# Mutating a nanobody against ribonuclease VapC

The target is ribonuclease VapC: MYILDTNVISAVRRPDRAPKVAAWLRGKAEQDLFLSVITLGEIERGIRLQDPRDPDFARDLRVWLDRTVLMFSDRLLPFEAEDARIWGQLSAAIGHNGADLMIAASALRHGATVVTGNVSDFAPTGAMLENPF

The starting nanobody, numbered sequentially like the target: QVQLQESGGGLVQAGGSLRLSCTYSGQTSSIVAFGWFRQAPGKERETVATINAIVGIPQYADAVKGRFTISRDNAKDTVYLEMNSLKPEDTAVYYCASWSIRSTTGEFENWGQGTQVTVSS

In silico complex, binder last:
């Protein structure tokens, strides 16, 4: 079970620009690939920040995000009470409350591996990590 | 720095049980996870079980699920591996390892010396 971070799911949109990540994704069963609802929130935030700078690009990203949500509809992880309690423990121990800790909490809850290019952001959580880049 | 020392290895018959211990010392407040690993002759080292030191959640390799239990006793500065229903394929050197909060690589960096487990058929 793999939870894809934002930089990994972006490779699905442009696989020719991230060939190592694309090869990694092809090597995995699609049923083992999951997306956190927290990552949807992060992408939505990024689109809204892009809108005043490049509205055409922001619109294209919204279309892509909508298709991505449909693609992952049966593999989209909710953030529930158990996730929130784990997140609280991580936040207290590490000293911040960022979205990476919420994703790590879900990974620990499900016995999943976080797939990310930003290993240093996740390493203090003790969650299992894999870097496809 | 963190120091780890394994004990409790030995010879056991198939179907038997064994408990491994890993005593840790040093800068132990920096530890975010512990793990048990094993290496059989001619094989690569593999993960057996891990336990998150912050939230206490264990994870297991498929080959040992339902047979092995990882646990931690904070009062004794010790991590355990309770091994039940042992099989000859469980024969290996078992290593305890820890993962530091300061790690930037996402790898277990501190290792014990290992303890031999031999399961006779």
């Amino acid at each position: 079970m793999y939870i894809l971070d934002t930089n990994v799911i972006s490779a699905v949109r442009r696989p020719d620009r991230a060939p190592k990540v694309a090869a990694w994704l092809r090597g995995k069963a699609e049923q083992d690939l999951f997306l956190s609802v927290i990552t949807l929130g992060e992408i939505e935030r990024g689109i809204r920040l892009q809108d005043p700078r490049d509205p055409d690009f922001a619109r294209d990203l919204r279309v892509w995000l909508d298709r991505t949500v449909l693609m992952f509809s049966d593999r989209l992880l909710p953030f529930e009470a158990e996730d929130a309690r784990i997140w609280g423990q991580l936040s207290a121990a590490i000293g911040h409350n960022g979205a990476d800790l919420m994703i790590a909490a879900s990974a620990l809850r499900h016995g999943a591996t976080v797939v990310t290019g930003n290993v240093s952001d996740f390493a203090p959580t003790g969650a299992m990590l894999e870097n496809p880049f | 720095q963190v120091q780890l020392q394994e004990s409790g290895g030995g010879l056991v018959q198939a179907g038997g049980s064994l408990r491994l211990s890993c005593t840790y010392s040093g800068q132990t407040s920096s530890i975010v996870a512990f793990g048990w690993f094993r290496q059989a002759p001619g094989k690569e080292r593999e993960t057996v079980a891990t336990i998150n030191a912050i939230v206490g959640i264990p994870q297991y390799a498929d080959a040992v699920k339902g047979r092995f239990t990882i646990s931690r006793d904070n009062a004794k500065d010790t991590v355990y591996l309770e091994m039940n229903s042992l099989k000859p394929e469980d024969t290996a050197v078992y290593y305890c390892a820890s993962w530091s909060i300061r790690s930037t690589t996402g790898e277990f960096e501190n290792w014990g010396q290992g303890t031999q487990v031999t399961v006779s058929s």

All structures and binding changes here are computed predictions, not laboratory measurements.

## Trial 1: N52S

Problem: What happens to binding when the nanobody carries N52S in CDR2?

Solution: It likely goes down, so the starting design remains the reference. The binder's Asn52 rests against the target's Leu108 and hydrogen-bonds to the backbone of its Thr125. Serine is shorter and may not reach these partners, although the variant cannot be placed reliably enough to check.

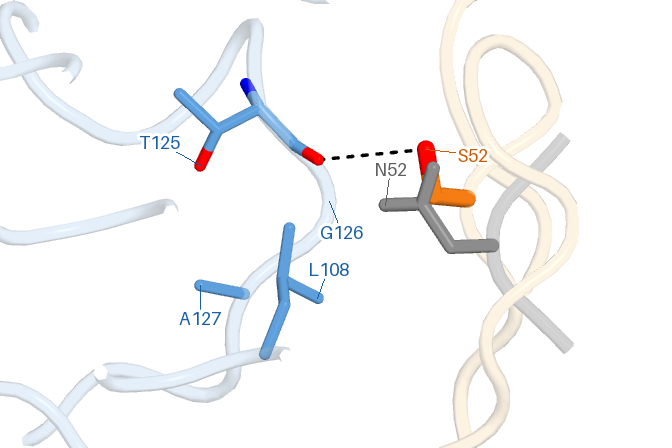
N52S near target Leu108 and Thr125, with the old side chain gray, the new one orange and target residues blue. Dashes in these pictures mark polar contacts in a single prediction; the text goes by what most predictions agree on, which may be fewer bonds.

## Trial 2: I54V/I57F/S103A

Problem: How would you characterise the impact of I54V/I57F/S103A on the bound state?

Solution: The bound state is predicted to be greatly destabilised. In the reference, CDR2's Ile54 lies against target Leu90 and Ala93, and its Ile57 against target Ile86 and Leu108, while CDR3's Ser103 only grazes target Ala123. Shortening one isoleucine and making the other aromatic may spoil the hydrophobic fit, but the new contacts are uncertain and no single mutation can be blamed.

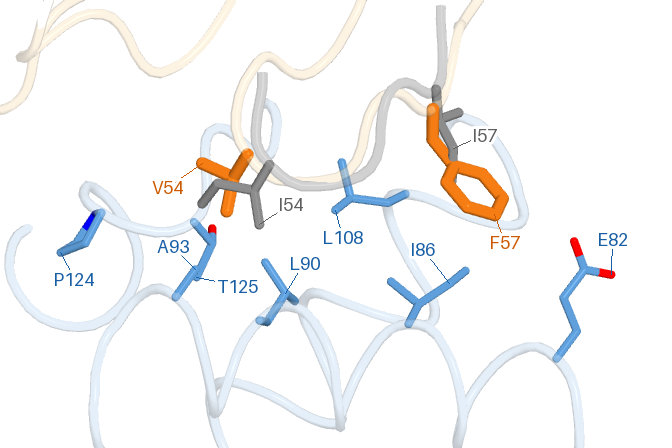
I54V and I57F with target Ile86, Leu90, Ala93 and Leu108.

## Trial 3: N52L

Problem: Relative to the reference, is the N52L variant a tighter or a looser binder?

Solution: Much looser, by prediction, with no dependable bound arrangement. Leucine is close to asparagine in size, but its side chain cannot hydrogen-bond to the backbone of target Thr125. It fares worse than serine, which suggests that a branched, nonpolar group fits poorly beside that backbone.

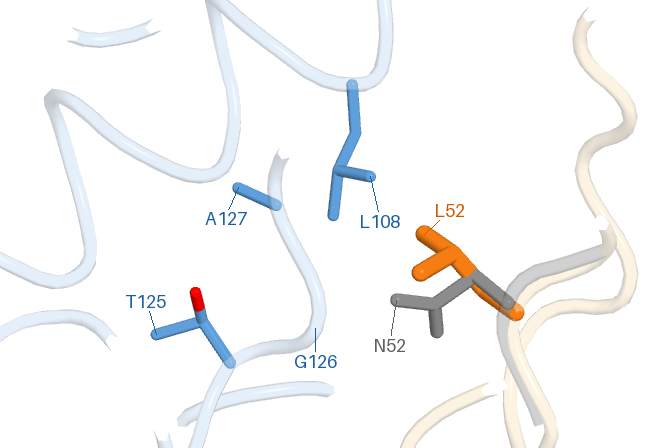
N52L overlaid on the reference pose, near target Leu108 and Thr125.

## Trial 4: I57P

Problem: Does I57P improve, impair or maintain binding?

Solution: It likely impairs binding severely. The binder's Ile57 covers a hydrophobic patch formed by target Ile86 and Leu108, and the variant has no clear placement on VapC. Proline reaches less far and constrains the backbone, so it may both uncover the patch and distort CDR2.

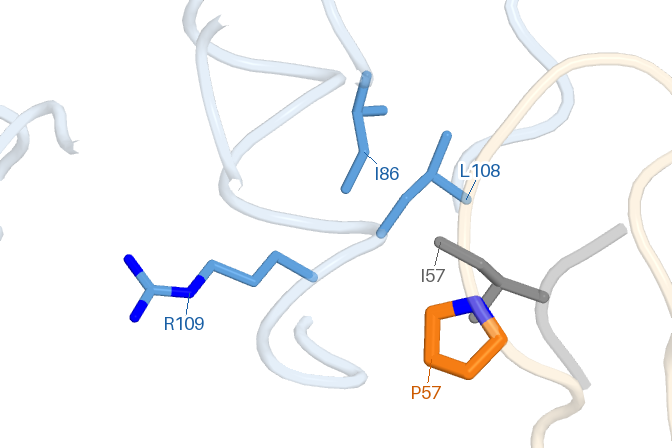
I57P overlaid on the reference pose, near target Ile86 and Leu108.

## Trial 5: V55Y/W99F

Problem: Would V55Y/W99F make the binder better?

Solution: Probably not; it looks far worse in the prediction. CDR2's Val55 sits against Gln89 and Leu90 on a target helix, while CDR3's Trp99 spreads over target Ala123, Gly126, Ala127 and Leu129. Tyrosine may crowd the helix and phenylalanine offers less surface, but their effects cannot be separated, and the variant's geometry is uncertain.

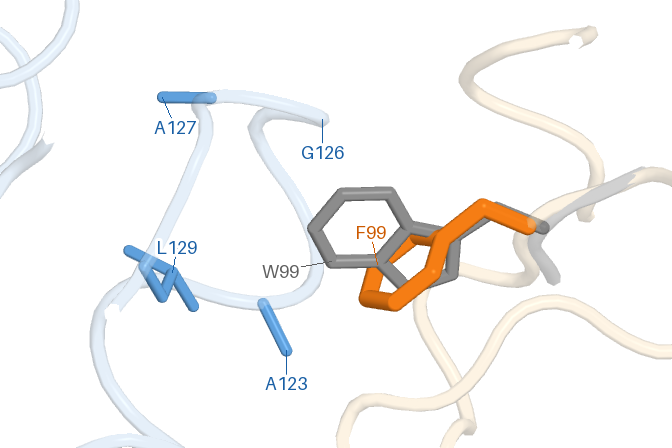
W99F overlaid on the reference pose, near target Ala123, Gly126, Ala127 and Leu129.

## Trial 6: N52S/A53V/W99L

Problem: What happens to binding in the N52S/A53V/W99L variant?

Solution: It likely goes up, and this variant becomes the reference. The mutated residues' own contacts do not explain why. The binder's Ser52 only brushes target Thr125, position 53 makes no lasting contact before or after, and Leu99 skims target Ala123 and Gly126 where tryptophan packed broadly.

Elsewhere, the binder's Ile54, Val55 and Gln59 gain packing against target Gln89, Ile86 and Leu108, respectively, while its Val32 and Ile101 leave target Gly126 and Pro124. The nanobody may settle differently, which could explain why N52S is tolerated here despite faring worse alone.

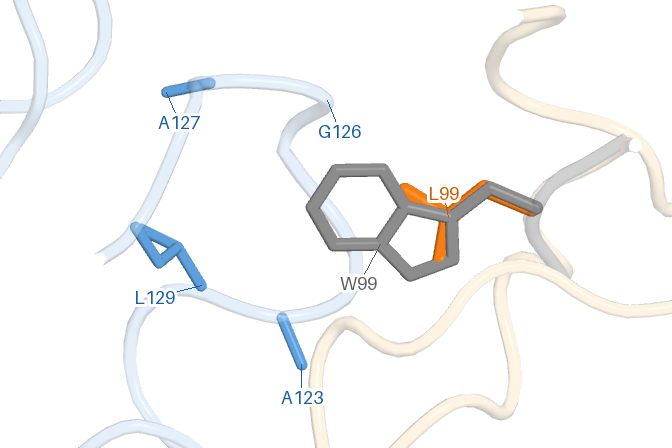
W99L with target Ala123, Gly126, Ala127 and Leu129.

## Trial 7: A33V

Problem: How would you characterise the impact of A33V, in CDR1, on the bound state?

Solution: The modelled bound state is stabilised, and A33V is carried forward. The binder's Ala33 hardly reaches target Gly126, whereas valine packs against both Gly126 and Pro124. Its extra methyl groups plausibly fill space left open by a glycine's lack of a side chain.

The binder's Thr47 also meets target Met128, and its Thr50 hydrogen-bonds to the backbone of target Gly126. Its Gln59 trades backbone bonds at target Ala112 and Met128 for one at Leu108, and its Val55 loses target Ile86.

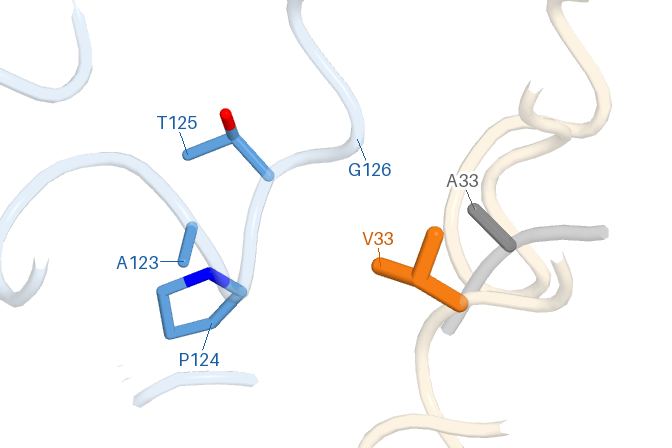
A33V with target Pro124 and Gly126.

## Trial 8: T50F/S52T/V55A

Problem: Relative to the reference, is T50F/S52T/V55A a tighter or a looser binder?

Solution: It is predicted to be far looser. In the reference CDR2, Thr50 bonds to the backbone of target Gly126, Ser52 grazes target Thr125, and Val55 leans on target Gln89 and Leu90. Phenylalanine replaces a hydroxyl with a large ring, threonine adds a branch, and alanine removes packing surface. Any of these could contribute, and no trustworthy pose emerges to distinguish them.

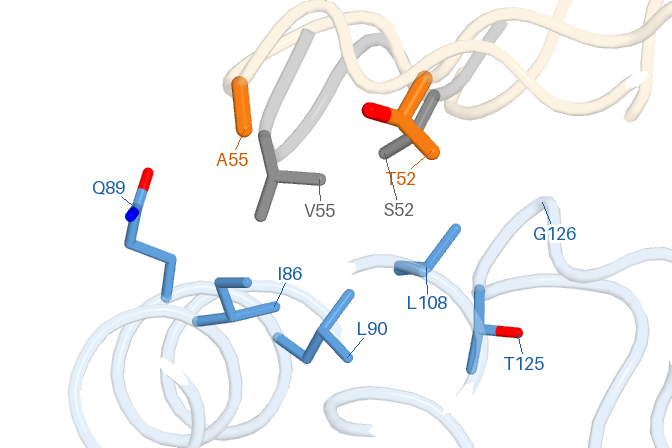
V55A and S52T overlaid on the reference pose, near target Gln89, Leu90 and Thr125.

## Trial 9: T50S/V55W

Problem: Would you estimate that T50S/V55W improves, impairs or maintains binding?

Solution: It likely impairs binding greatly, leaving the docking uncertain. Serine keeps a hydroxyl that could replace that of binder Thr50 at target Gly126. Tryptophan is much larger than the valine beside target Gln89 and Leu90, so crowding is a plausible cause, though neither mutation is isolated.

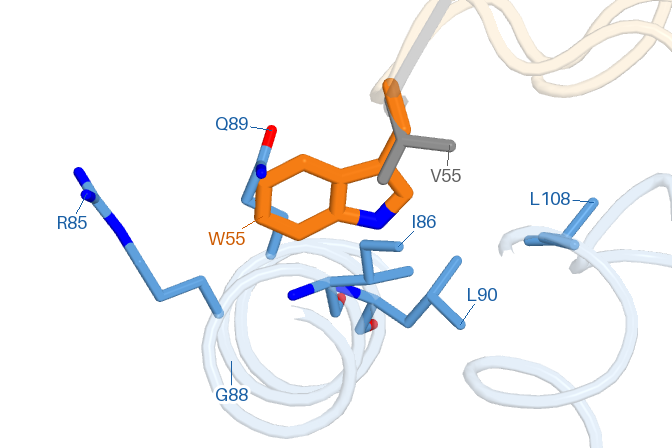
V55W overlaid on the reference pose, near target Ile86, Gln89 and Leu90.

## Trial 10: V55Y

Problem: Would V55Y on its own make the binder better?

Solution: Probably not; predicted binding is far worse. Replacing the binder's compact Val55 beside target Gln89 and Leu90 is enough to lose a well-defined pose. Together with the earlier tyrosine and tryptophan variants, this suggests that the helix surface has no room for a large aromatic ring there.

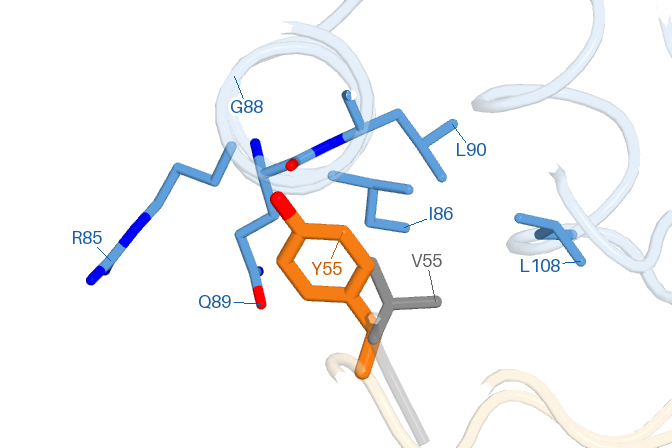
V55Y overlaid on the reference pose, near target Ile86, Gln89 and Leu90.

## Trial 11: I54L

Problem: What happens to binding in the I54L variant?

Solution: It likely drops sharply. The binder's Ile54 nestles among target Gln89, Leu90, Ala93 and Ile94, and leucine keeps all but Gln89. That modest change hardly explains so large a drop. Since the side chains are isomers, the site may depend on shape, particularly isoleucine's branch near the backbone.

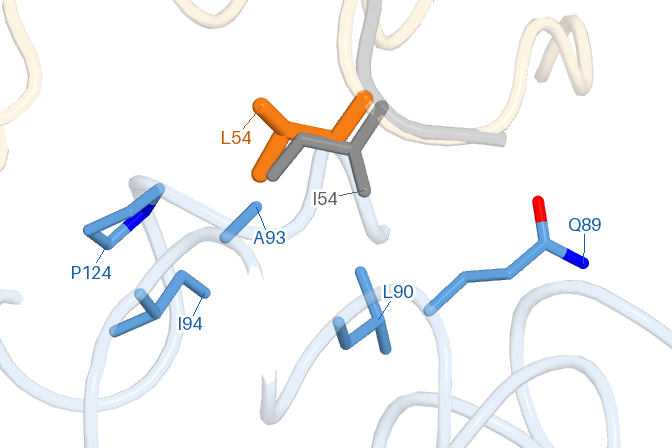
I54L with target Gln89, Leu90, Ala93 and Ile94.

## Trial 12: Q59S

Problem: How does Q59S, in CDR2, affect the bound state?

Solution: It is predicted to stabilise it, and Q59S joins the reference. The binder's Gln59 bonds to the backbone of target Leu108 and packs against Leu108 and Met128. Serine keeps the Met128 contact and bonds to the backbone of target Gly126 instead. A short side chain has less flexibility to lose on binding, which may make this bond more economical.

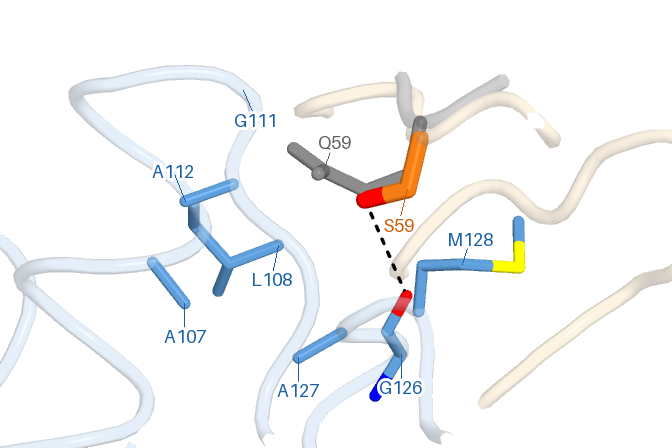
Q59S with target Leu108, Gly126 and Met128.

## Trial 13: I54T/I101S

Problem: Is I54T/I101S a tighter or a looser binder than the reference?

Solution: Much looser, as computed. The binder's Thr54 retains target Ala93 but loses Gln89, Leu90 and Ile94. In CDR3, Ile101 rests on target Ile94, whereas serine finds no stable partner. Both mutations strip nonpolar surface from the same target helix, a likely cause of the loss, although their shares are unknown.

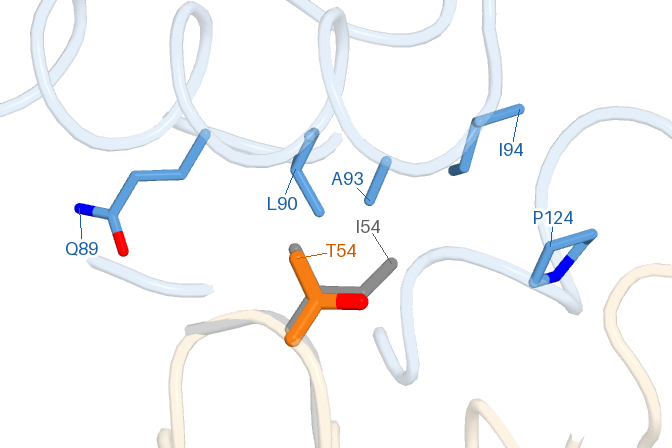
I54T with target Gln89, Leu90, Ala93 and Ile94.

## Trial 14: I57W/T105E/G106Q

Problem: Does I57W/T105E/G106Q improve, impair or maintain binding?

Solution: It likely impairs binding badly, and the new contacts cannot be assigned. Tryptophan may be too large for the place binder Ile57 occupies against target Ile86 and Leu108. In CDR3, Thr105 and Gly106 lightly touch target Ser120, with Gly106 also near target Ala123. Added charge and bulk on that loop could matter too.

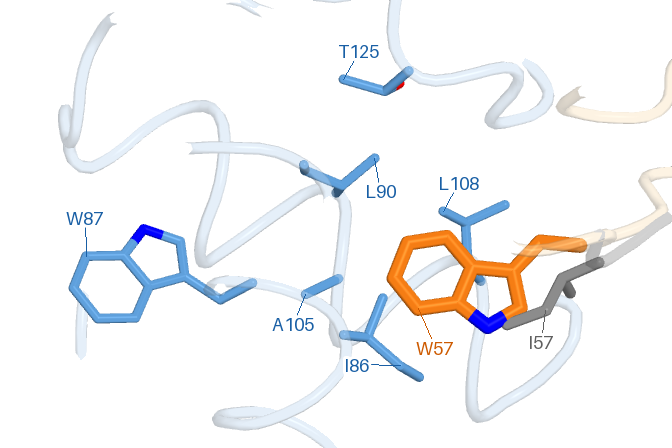
I57W overlaid on the reference pose, near target Ile86, Leu90 and Leu108.

## Trial 15: T50I/S59R/T105S

Problem: Would T50I/S59R/T105S make the binder better?

Solution: Probably not; it is predicted to be far worse. Binder positions 50 and 59 both give up hydrogen bonds to target Gly126. Ile50 instead packs against target Gly126 and Met128, while Arg59 lies along target Leu108, Gly111 and Met128 and bonds to the backbone of Gly111 and Ala112. The binder's Ser105 grazes target Ser120, as threonine does.

Meanwhile, the nanobody's framework residues Asp62 and Lys65 lose hydrogen bonds to target Tyr2 and Gly111, respectively. Arginine may displace the like-charged lysine, but this is not tested alone. New contacts can come at the expense of existing ones.

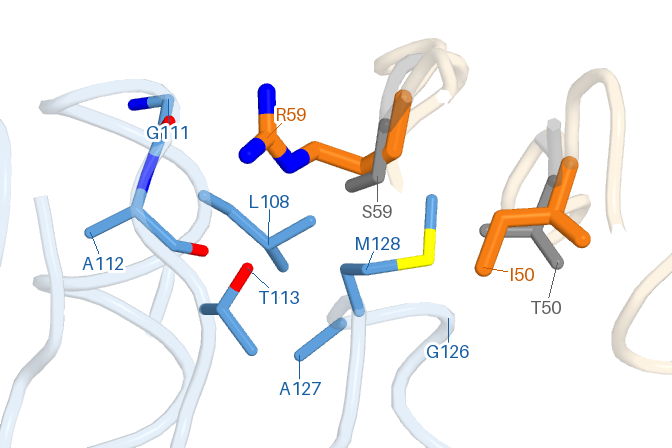
S59R and T50I with target Gly111, Ala112, Gly126 and Met128.

## Trial 16: G56N

Problem: What happens to binding in the G56N variant?

Solution: It likely stays about the same, and the reference keeps glycine. Although position 56 lies between contacting residues of CDR2, neither glycine nor asparagine steadily engages VapC. The added side chain presumably stays clear of the interface.

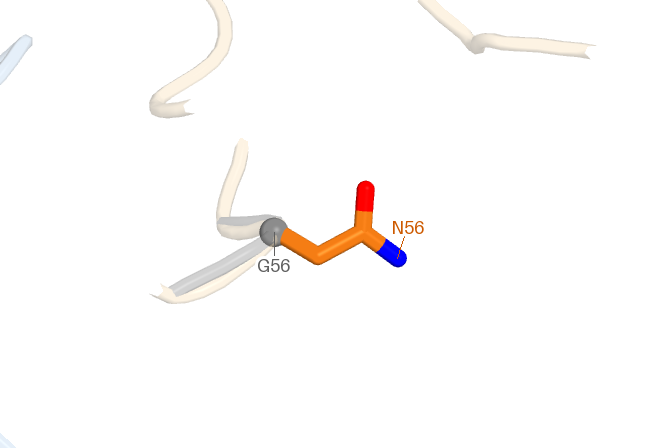
G56N, with no target residue close enough to be drawn.

## Trial 17: T50L/I101K

Problem: How would you characterise the impact of T50L/I101K on the bound state?

Solution: The bound state is expected to be stabilised, and both mutations are kept. The binder's Leu50 exchanges threonine's backbone hydrogen bond for packing against target Gly126 and Met128. Its Lys101 gives up isoleucine's contact with target Ile94 and only brushes Ala93.

Nonpolar contact with methionine may outweigh the lost bond, but neither mutation earns the credit alone. Isoleucine at position 50 has the same partners in the much poorer variant of trial 15, so shape or the accompanying mutations presumably matter.

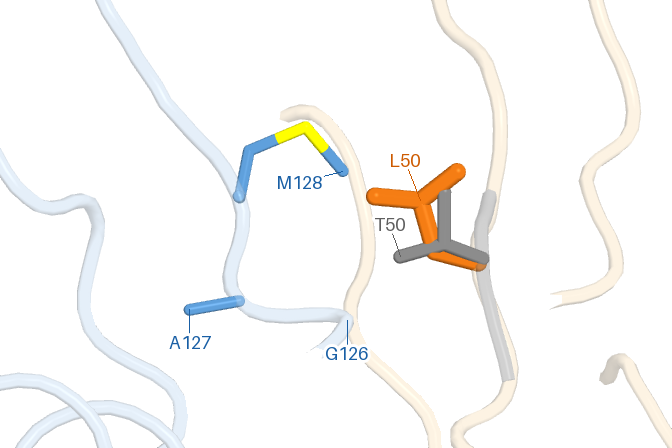
T50L with target Gly126, Ala127 and Met128.

## The resulting design

The best design carries A33V/T50L/N52S/A53V/Q59S/W99L/I101K. It is predicted to bind far better than the start, with a confidently modelled interface.

Its sequence: QVQLQESGGGLVQAGGSLRLSCTYSGQTSSIVVFGWFRQAPGKERETVALISVIVGIPSYADAVKGRFTISRDNAKDTVYLEMNSLKPEDTAVYYCASLSKRSTTGEFENWGQGTQVTVSS

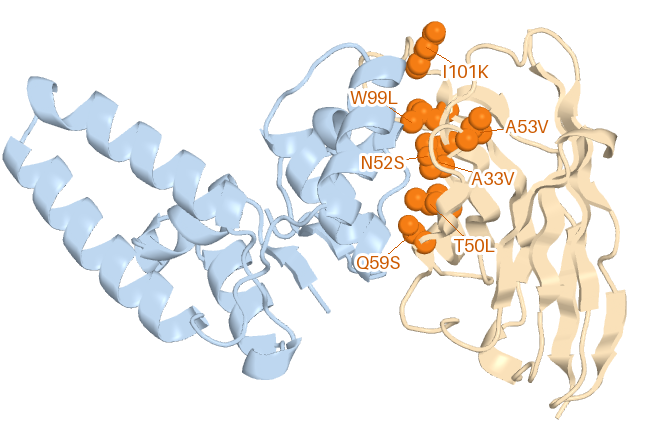
The whole final complex, with the target pale blue, the binder pale orange and side chains that differ from the start as orange spheres.

## What does VapC want from a binder?

The predictions favor branched aliphatic side chains in CDR2 against the target's helices: Ile54 on target Gln89, Leu90, Ala93 and Ile94, Val55 on target Gln89 and Leu90, and Ile57 on target Ile86 and Leu108.

Along the target stretch from Ala123 to Met128, they favor modestly sized, mostly nonpolar side chains, supplied by the binder's Val32, Val33, Thr47, Leu50 and Leu99. A short polar residue at binder position 59 bonds to the backbone of target Gly126, while framework Asp62 and Lys65 bond to target Tyr2 and the Gly111 backbone. Of the retained mutations, only A33V and Q59S show a predicted benefit on their own.

The predictions argue against leucine at binder positions 52 and 54, tyrosine at 55 and proline at 57. On weaker evidence, from combined mutations, they also discourage shrinking 54 or 55, placing other aromatic rings at 55 or 57, and putting arginine at 59. A close match in shape appears to count for more than added bulk.